A phenylalanine on a helix of an acyl carrier protein from Streptosporangiaceae offers a broad, nonpolar surface for a nanobody to grip. The structures described here, and every gain, loss or lack of change, come from computation rather than measurement.

Target sequence: MTELEELIGDVISAVGGLSPPVDAVFFESGVTSVMLPALHEKIRRRTGRDFPLTAFFAHPTIRSLAAYLDGPLAAPEPLNDRPQGLAAARRNLRAQLMQRKG

Starting nanobody: QVQLQESGGGLVQAGGSLRLSCAASGRIGIIIFMAWFRQTPGKEREFVAAILFDLGLILYADSVKGRLTISRGNAKNTVSLQMNVLKPDDTAVYYCAARVELGSKNKFYWGQGTQVTVSS

Here is the predicted structure of the unmutated complex.
């Protein structure tokens, strides 16, 4: 259980009253598309990361979405020499998580 | 019970086109969204495209934008995936998926898959 996995799980619980296992596909555990805008907004707000709505389909489990948010956003590893914006977003997430440690 | 059946797969040369279809049958109720995923051996399923009927949105994976188009099919409870400018990297089993609501029940189904092979 990582900090991001716990955060995503908490948001899913708050929006839909659901508690998916971390490795279960969201959509098999009751998450529907009508929930996605609220999930997206709350996760963005709490992590400080701007990620596409498609991430819920591309990374459709708590574990895979958390791994995506912890890595370089919107880019596979071969694009790490790419843009500054992804690095800044990742740094903001880490700083935010450190502040919430208390 | 809902069944999803994909069709339209096959062998095609690089640069070519295919059109996949997925038809839902059974006790469907209301389709909330339909989506396409694909899988190559030894890898996890990869998202391709989705139509979110409840939100009126269409979503695409970055790797397929501009080449693949998801749309409603001609028949009720059908979606299509028009695949243009195909690349060997598009070779995979393509799976249809659907989120449906019937009464108070809300279920997610996978199709059985259709093979797409793009030769160079």
């Amino acid at each position: 259980m990582t900090e991001l996995e716990e955060l995503i799980g908490d948001v899913i619980s708050a929006v839909g009253g659901l508690s998916p296992p971390v490795d279960a596909v969201f959509f098999e555990s009751g998450v529907t598309s009508v929930m996605l805008p609220a999930l997206h907004e709350k996760i963005r707000r709490r992590t400080g990361r701007d990620f596409p709505l498609t991430a819920f389909f591309a990374h459709p489990t708590i574990r895979s979405l958390a791994a995506y948010l912890d890595g370089p956003l919107a880019a596979p590893e071969p694009l790490n020499d790419r843009p500054q914006g992804l690095a800044a977003a990742r740094r903001n997430l880490r700083a935010q998580l450190m502040q919430r440690k208390g | 019970q809902v069944q999803l059946q994909e069709s339209g797969g096959g062998l095609v040369q690089a640069g070519g086109s295919l059109r996949l279809s997925c038809a839902a049958s059974g006790r469907i109720g209301i389709i909330i969204f339909m989506a396409w995923f694909r899988q190559t051996p030894g890898k996890e399923r990869e998202f391709v495209a989705a139509i979110l009927f409840d939100l009126g949105l269409i979503l695409y994976a970055d790797s397929v934008k501009g080449r693949l188009t998801i749309s409603r099919g001609n028949a009720k409870n059908t979606v299509s995936l028009q695949m243009n400018v195909l690349k060997p990297d598009d070779t995979a089993v393509y799976y249809c998926a659907a989120r449906v609501e019937l009464g108070s029940k809300n279920k997610f189904y996978w199709g059985q898959g259709t093979q797409v092979t793009v030769s160079s």

Numbering runs sequentially along each chain. That phenylalanine is target Phe57, which meets binder Phe33, Phe47, Ala50, Leu52 and Leu59. Nearby, the CDR3 loop lies against target Phe27 and Glu28. Each mutant carries substitutions in the binder and is compared with the template, the best design so far.

## Mutant 1: Ile32Gly

Binder Ile32, in CDR1, only grazes target Ser33. Ile32Gly is predicted to be advantageous and becomes the template. Glycine makes similarly faint contact, while binder Phe33 leaves target Ser33 and binder Asp54 loses its hydrogen bond to the target's Val34 backbone. These contacts do not explain the gain, though glycine may let the loop relax.

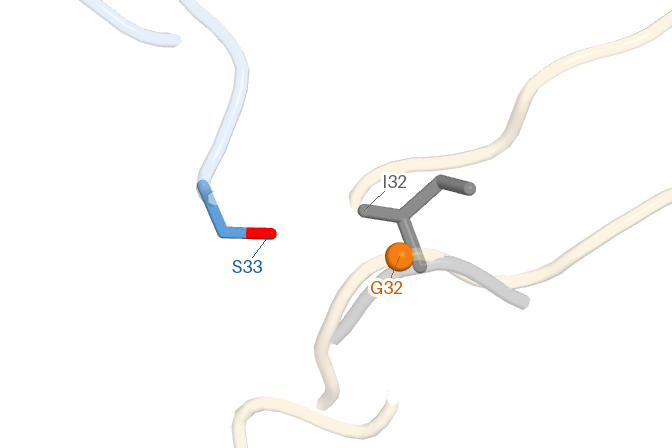
Ile32Gly beside target Ser33, with the old side chain gray, the new one orange and target residues blue. Throughout, dashed lines are the polar contacts of just the one model drawn; only those that persist from model to model count as bonds in the text.

## Mutant 2: Leu57Pro + Leu59Pro

In CDR2, Leu57 brushes target Leu53, while Leu59 rests on target Leu53, Thr54 and Phe57. The prolines are predicted to be severely damaging, and no reliable binding arrangement emerges. Proline restricts the backbone and lacks an amide hydrogen, so either substitution could distort this segment.

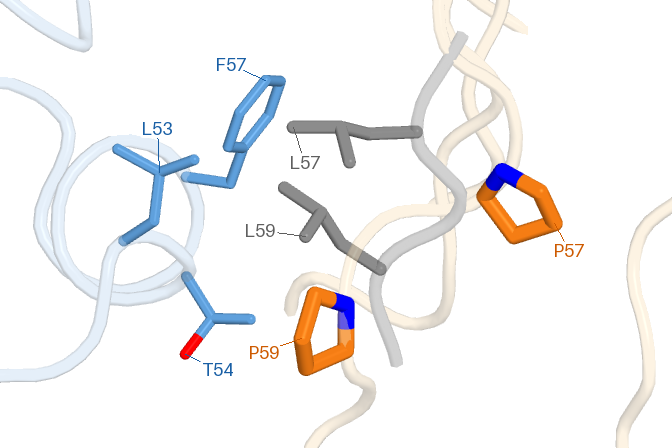
Leu57Pro + Leu59Pro, overlaid on the template's pose, near target Leu53, Thr54 and Phe57.

## Mutant 3: Phe33Tyr + Arg99Thr

Binder Phe33 contacts target Phe27 and Phe57. Arg99, in CDR3, hydrogen-bonds to the target backbone at Phe27, Gly30 and Val31. The prediction for this pair is strongly damaging. The binder shifts, with Tyr33 still on both rings and Thr99 touching only target Phe27. Threonine is probably too short for the backbone bonds, but the hydroxyl of Tyr33 may also cost something.

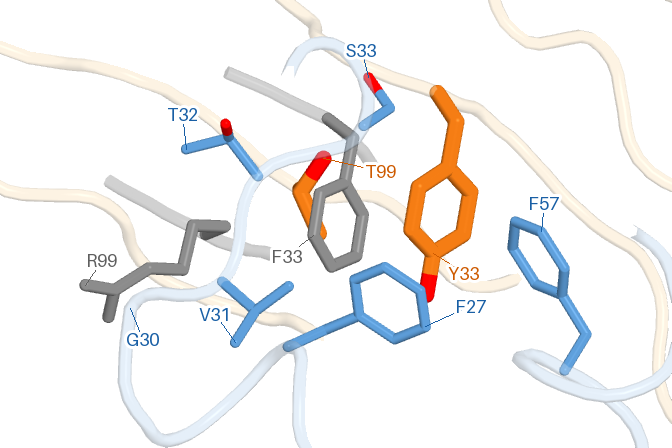
Phe33Tyr + Arg99Thr among target Phe27, Gly30, Val31, Ser33 and Phe57.

## Mutant 4: Phe108Glu

Phe108, in CDR3, lies against target Phe27 and Glu28. Glutamate here is predicted to be very damaging. It still touches target Phe27 but brings a negative charge close to target Glu28, making repulsion a likely cause. Binder Arg99 also loses hold of target Gly30.

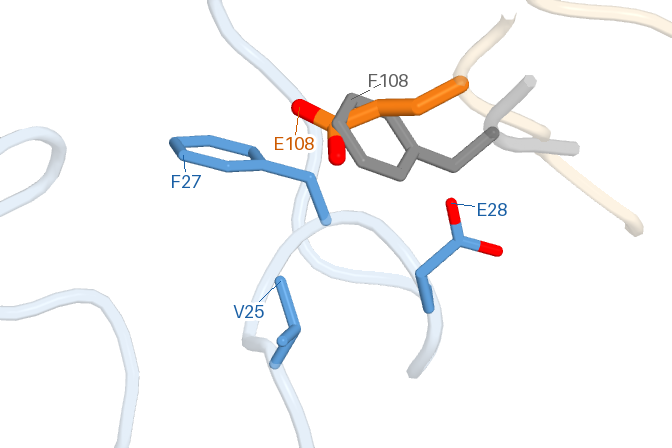
Phe108Glu facing target Val25, Phe27 and Glu28.

## Mutant 5: Gly103Ser + Phe108Asp

Gly103, also in CDR3, has no consistent target contact, whereas Phe108 covers target Phe27 and Glu28. Together the substitutions are predicted to be highly damaging, leaving the binder's placement uncertain. The new acid is a suspect, although serine could also restrict the loop.

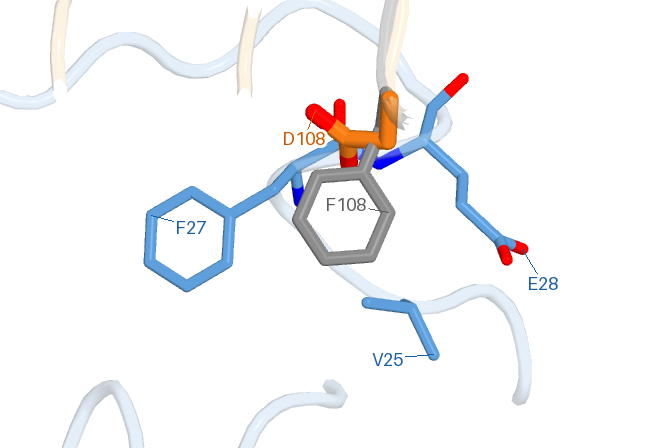
Phe108Asp, overlaid on the template's pose, near target Val25, Phe27 and Glu28.

## Mutant 6: Phe108Asp

Here aspartate alone replaces the ring that meets target Phe27 and Glu28. Severe damage is again predicted, with no dependable model of the complex. Aspartate therefore suffices without Gly103Ser, probably by exchanging nonpolar surface for an acid next to another acid.

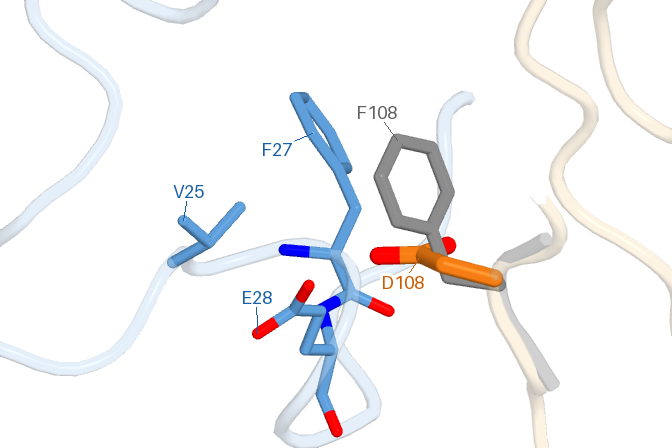
Phe108Asp on the template's pose, with target Val25, Phe27 and Glu28.

## Mutant 7: Asp54Thr + Arg99Ile

Asp54, in CDR2, hydrogen-bonds to target Ser33 and touches Val34, while Arg99 bonds to the target backbone. This mutant is predicted to be strongly damaging. Thr54 keeps the serine bond, but Ile99 merely touches target Phe27. Binder Asn106 gains a backbone bond to target Val31, and binder Ala50 leaves target Phe57. Isoleucine's inability to hydrogen-bond may contribute, though neither substitution is tested alone.

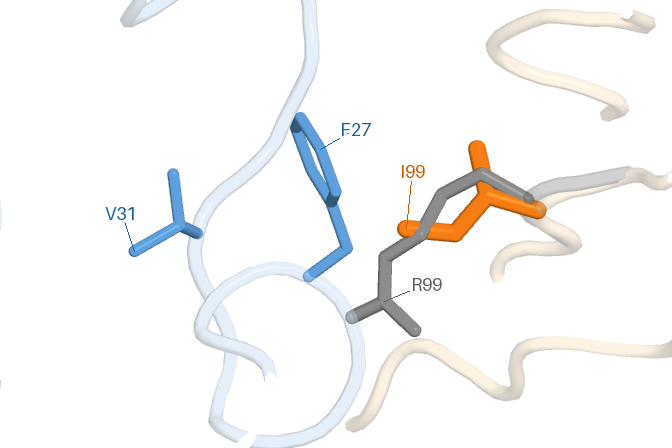
Arg99Ile near target Phe27 and Val31, with the template overlaid on the new pose.

## Mutant 8: Phe33Leu + Arg99Tyr

Binder Phe33 spans target Phe27 and Phe57, and Arg99 reaches the backbone around target Gly30. The combination is predicted to be very damaging. In a shifted pose, Leu33 retains only target Phe57, and binder Phe108 leaves target Glu28. Tyr99 does bond to the backbone of target Phe27 and Val31, so such bonds are not enough. Lost aromatic packing or tyrosine's bulk could be responsible.

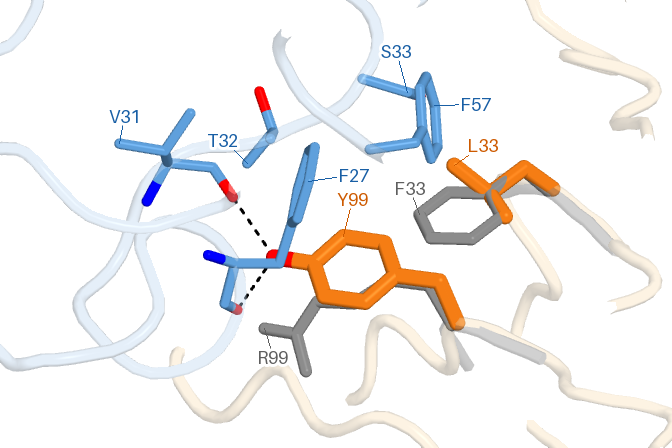
Phe33Leu + Arg99Tyr near target Phe27, Val31, Thr32, Ser33 and Phe57.

## Mutant 9: Arg99Gln

Arg99, bonded to the backbone of target Phe27, Gly30 and Val31, now changes alone. Glutamine is predicted to be advantageous, and this mutant becomes the template. Gln99 keeps the bonds to target Phe27 and Val31, releases Gly30 and packs against Thr32. Its slim, neutral amide may satisfy the backbone without the cost of burying a charge.

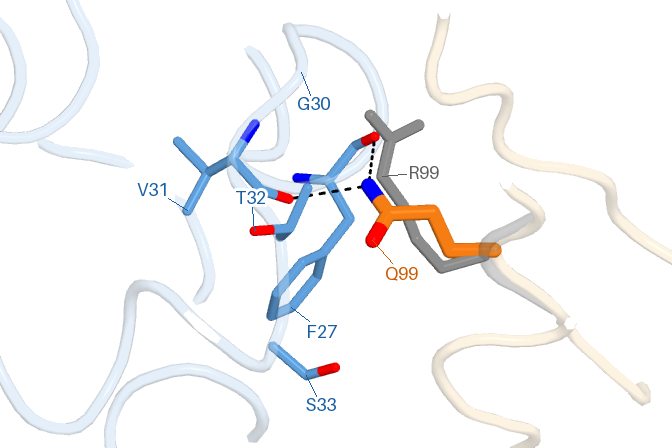
Arg99Gln beside target Phe27, Gly30, Val31, Thr32 and Ser33.

## Mutant 10: Leu52Tyr

Leu52, in CDR2, sits against target Ser33 and Phe57. Tyrosine is predicted to be severely damaging. It adds contact with target Leu36, but the binder moves, and its Asp54, Leu55 and Asn106 lose target Val34, Pro37 and Thr32, respectively. The larger ring seems to pry its neighbors away.

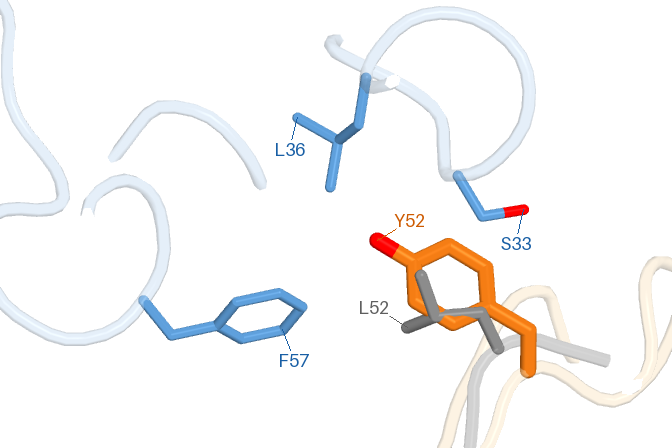
Leu52Tyr among target Ser33, Leu36 and Phe57.

## Mutant 11: Asn106Ser

Asn106, in CDR3, leans on target Thr32. Serine is predicted to be tolerated, without improving on the template. The pose shifts and Ser106 only skims target Gly30 and Thr32, suggesting that the original contact contributes little.

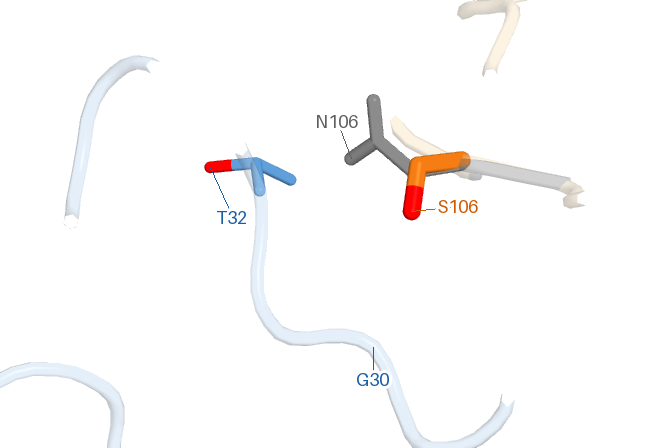
Asn106Ser near target Gly30 and Thr32.

## Mutant 12: Asp54Asn

In the current template, binder Asp54 touches target Val34. The predicted effect of asparagine is neutral, so aspartate stays. The similarly shaped amide keeps that contact, and the charge appears dispensable.

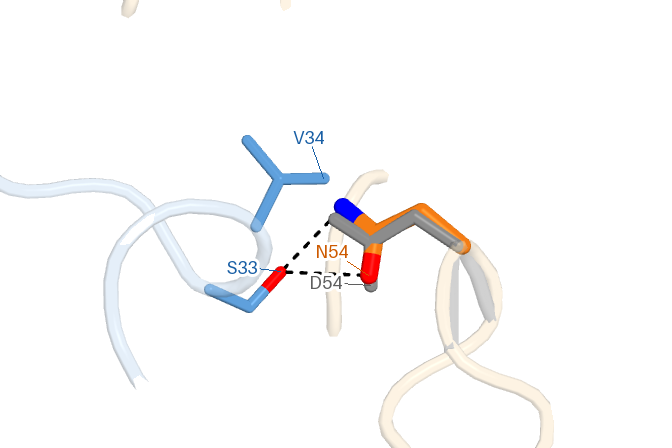
Asp54Asn beside target Ser33 and Val34.

## Mutant 13: Phe108Ile

Binder Phe108 still covers target Phe27 and Glu28. Isoleucine is predicted to be tolerated but is not adopted. It keeps both contacts and bonds to Glu28 through its own backbone, while binder Gln99 and Asn106 leave target Thr32. Nonpolar packing apparently serves here even without a ring.

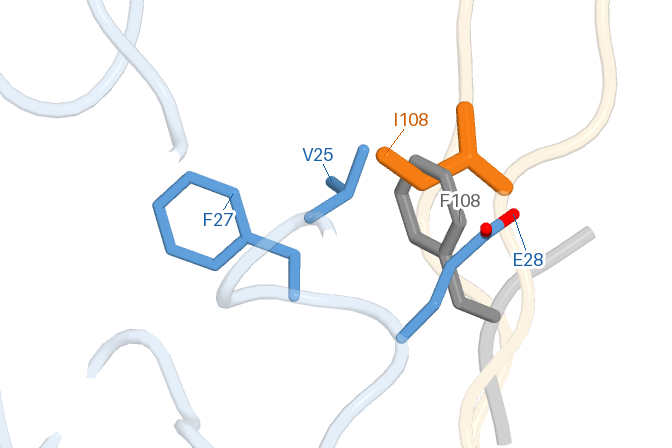
Phe108Ile against target Val25, Phe27 and Glu28.

## Mutant 14: Ile58Trp

Ile58, in CDR2, makes no lasting contact with the target. Tryptophan is predicted to be neutral, leaving the template unchanged. The pose shifts and binder Ala50 loses target Phe57, but Trp58 finds no steady partner, which probably explains why its bulk matters little.

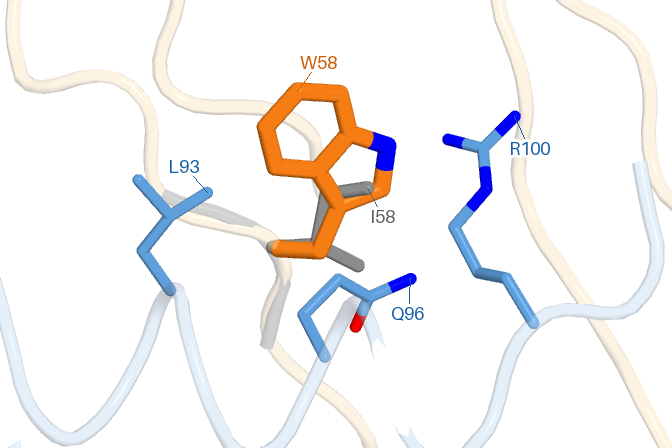
Ile58Trp with target Leu93, Gln96 and Arg100.

## Mutant 15: Leu57Tyr

Binder Leu57 lies just within reach of target Leu53. The prediction is that tyrosine is tolerated, and leucine remains. Tyr57 packs more fully against target Leu53, while binder Gln99 leaves target Thr32. Extra contact at this edge seems to bring no net benefit.

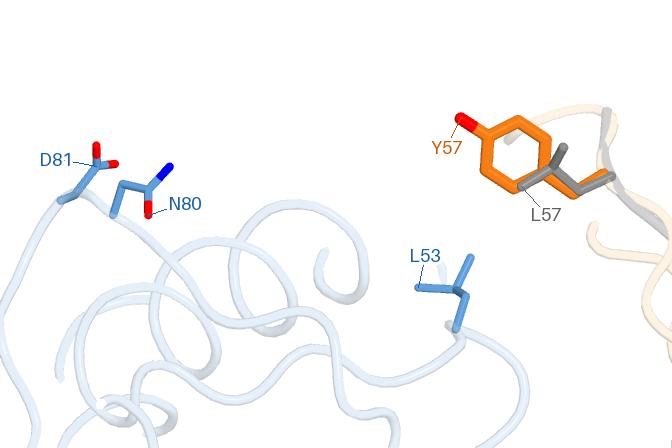
Leu57Tyr near target Leu53, Asn80 and Asp81.

## Mutant 16: Asp54Asn + Leu57Val

Binder Asp54 meets target Val34, and binder Leu57 brushes target Leu53. This pair is predicted to be neutral and is not carried forward. In a shifted pose, Asn54 stays on target Val34 and Val57 grazes target Ala89, consistent with both positions being permissive.

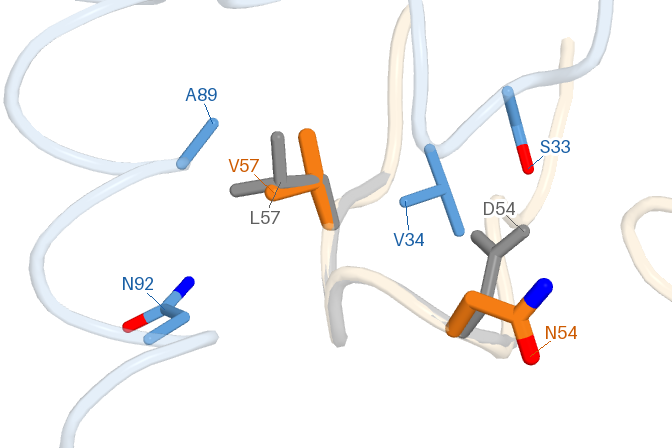
Asp54Asn + Leu57Val with target Ser33, Val34, Ala89 and Asn92.

## Mutant 17: Glu101Lys + Phe108Tyr

Glu101, in CDR3, has no regular target partner, while Phe108 contacts target Phe27 and Glu28. The pair is predicted to be advantageous and forms the new template. Tyr108 also reaches target Val25, and framework Phe37 joins the packing around target Phe57. Lys101 makes no steady contact, but its charge could suit the acidic neighborhood of target Glu28. Either substitution, or both, may supply the gain.

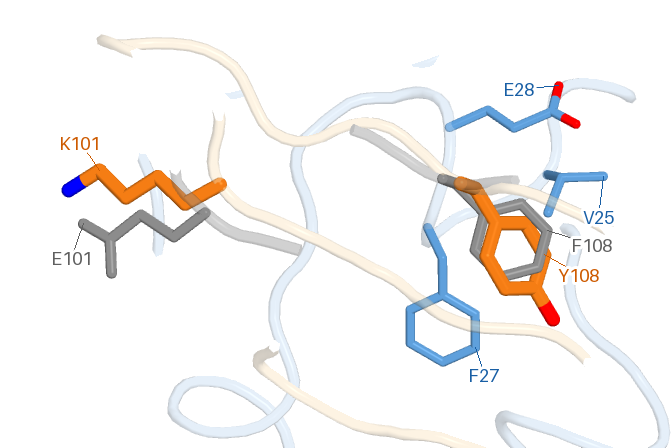
Glu101Lys + Phe108Tyr, with target Val25, Phe27 and Glu28.

## Mutant 18: Phe33Tyr

Binder Phe33 bridges target Phe27 and Phe57. Tyrosine alone is predicted to be strongly damaging. Both contacts persist, but the binder shifts, perhaps because the hydroxyl fits poorly in these nonpolar surroundings. This substitution may thus explain much of the loss in mutant 3.

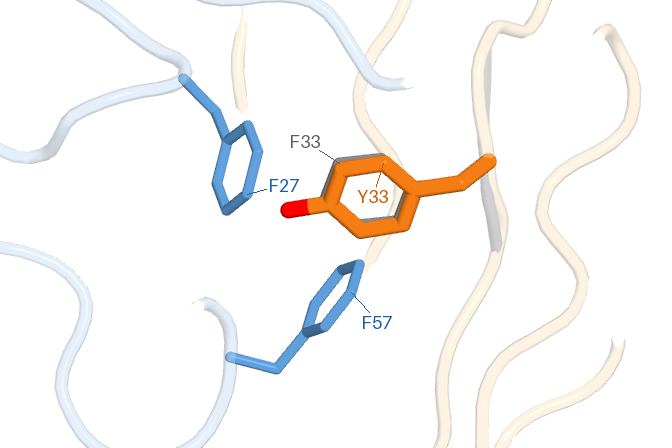
Phe33Tyr with target Phe27 and Phe57.

## Mutant 19: Tyr108Trp

Binder Tyr108 rests on target Val25, Phe27 and Glu28. Tryptophan is predicted to be highly damaging. It touches the same residues, so the contacts give no explanation, although its wider ring system may fit less well.

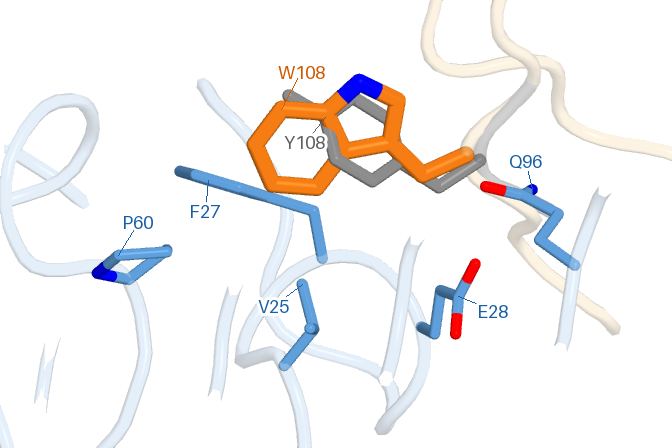
Tyr108Trp near target Val25, Phe27, Glu28, Pro60 and Gln96.

## What the target favors

The best design is mutant 17, carrying Ile32Gly + Arg99Gln + Glu101Lys + Phe108Tyr. It is predicted to be far better than the starting nanobody, with a confidently modelled interface.

Final sequence: QVQLQESGGGLVQAGGSLRLSCAASGRIGIIGFMAWFRQTPGKEREFVAAILFDLGLILYADSVKGRLTISRGNAKNTVSLQMNVLKPDDTAVYYCAAQVKLGSKNKYYWGQGTQVTVSS

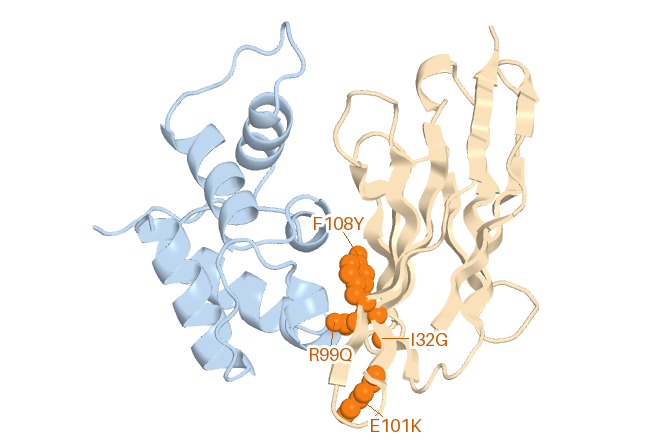
The final complex, with the target pale blue, the binder pale orange and the substituted side chains as orange spheres.

The predictions favor a nonpolar cradle for target Phe57, built from binder Phe33, Phe37, Phe47, Ala50, Leu52 and Leu59. Within it, phenylalanine at 33 and leucine at 52 are preferred to tyrosine. The target backbone at Phe27 and Val31 is best served by glutamine, a neutral hydrogen-bonding side chain, at binder position 99. Target Phe27 and Glu28 favor an uncharged, moderately large residue at binder position 108: phenylalanine, isoleucine or, as tested with Lys101, tyrosine. Glycine is favored at binder position 32, while positions 54, 57, 58 and 106 accept some variation.

The predictions argue against acids or tryptophan at binder position 108, paired prolines at 57 and 59, and added bulk in the cradle, even when that bulk creates a new contact.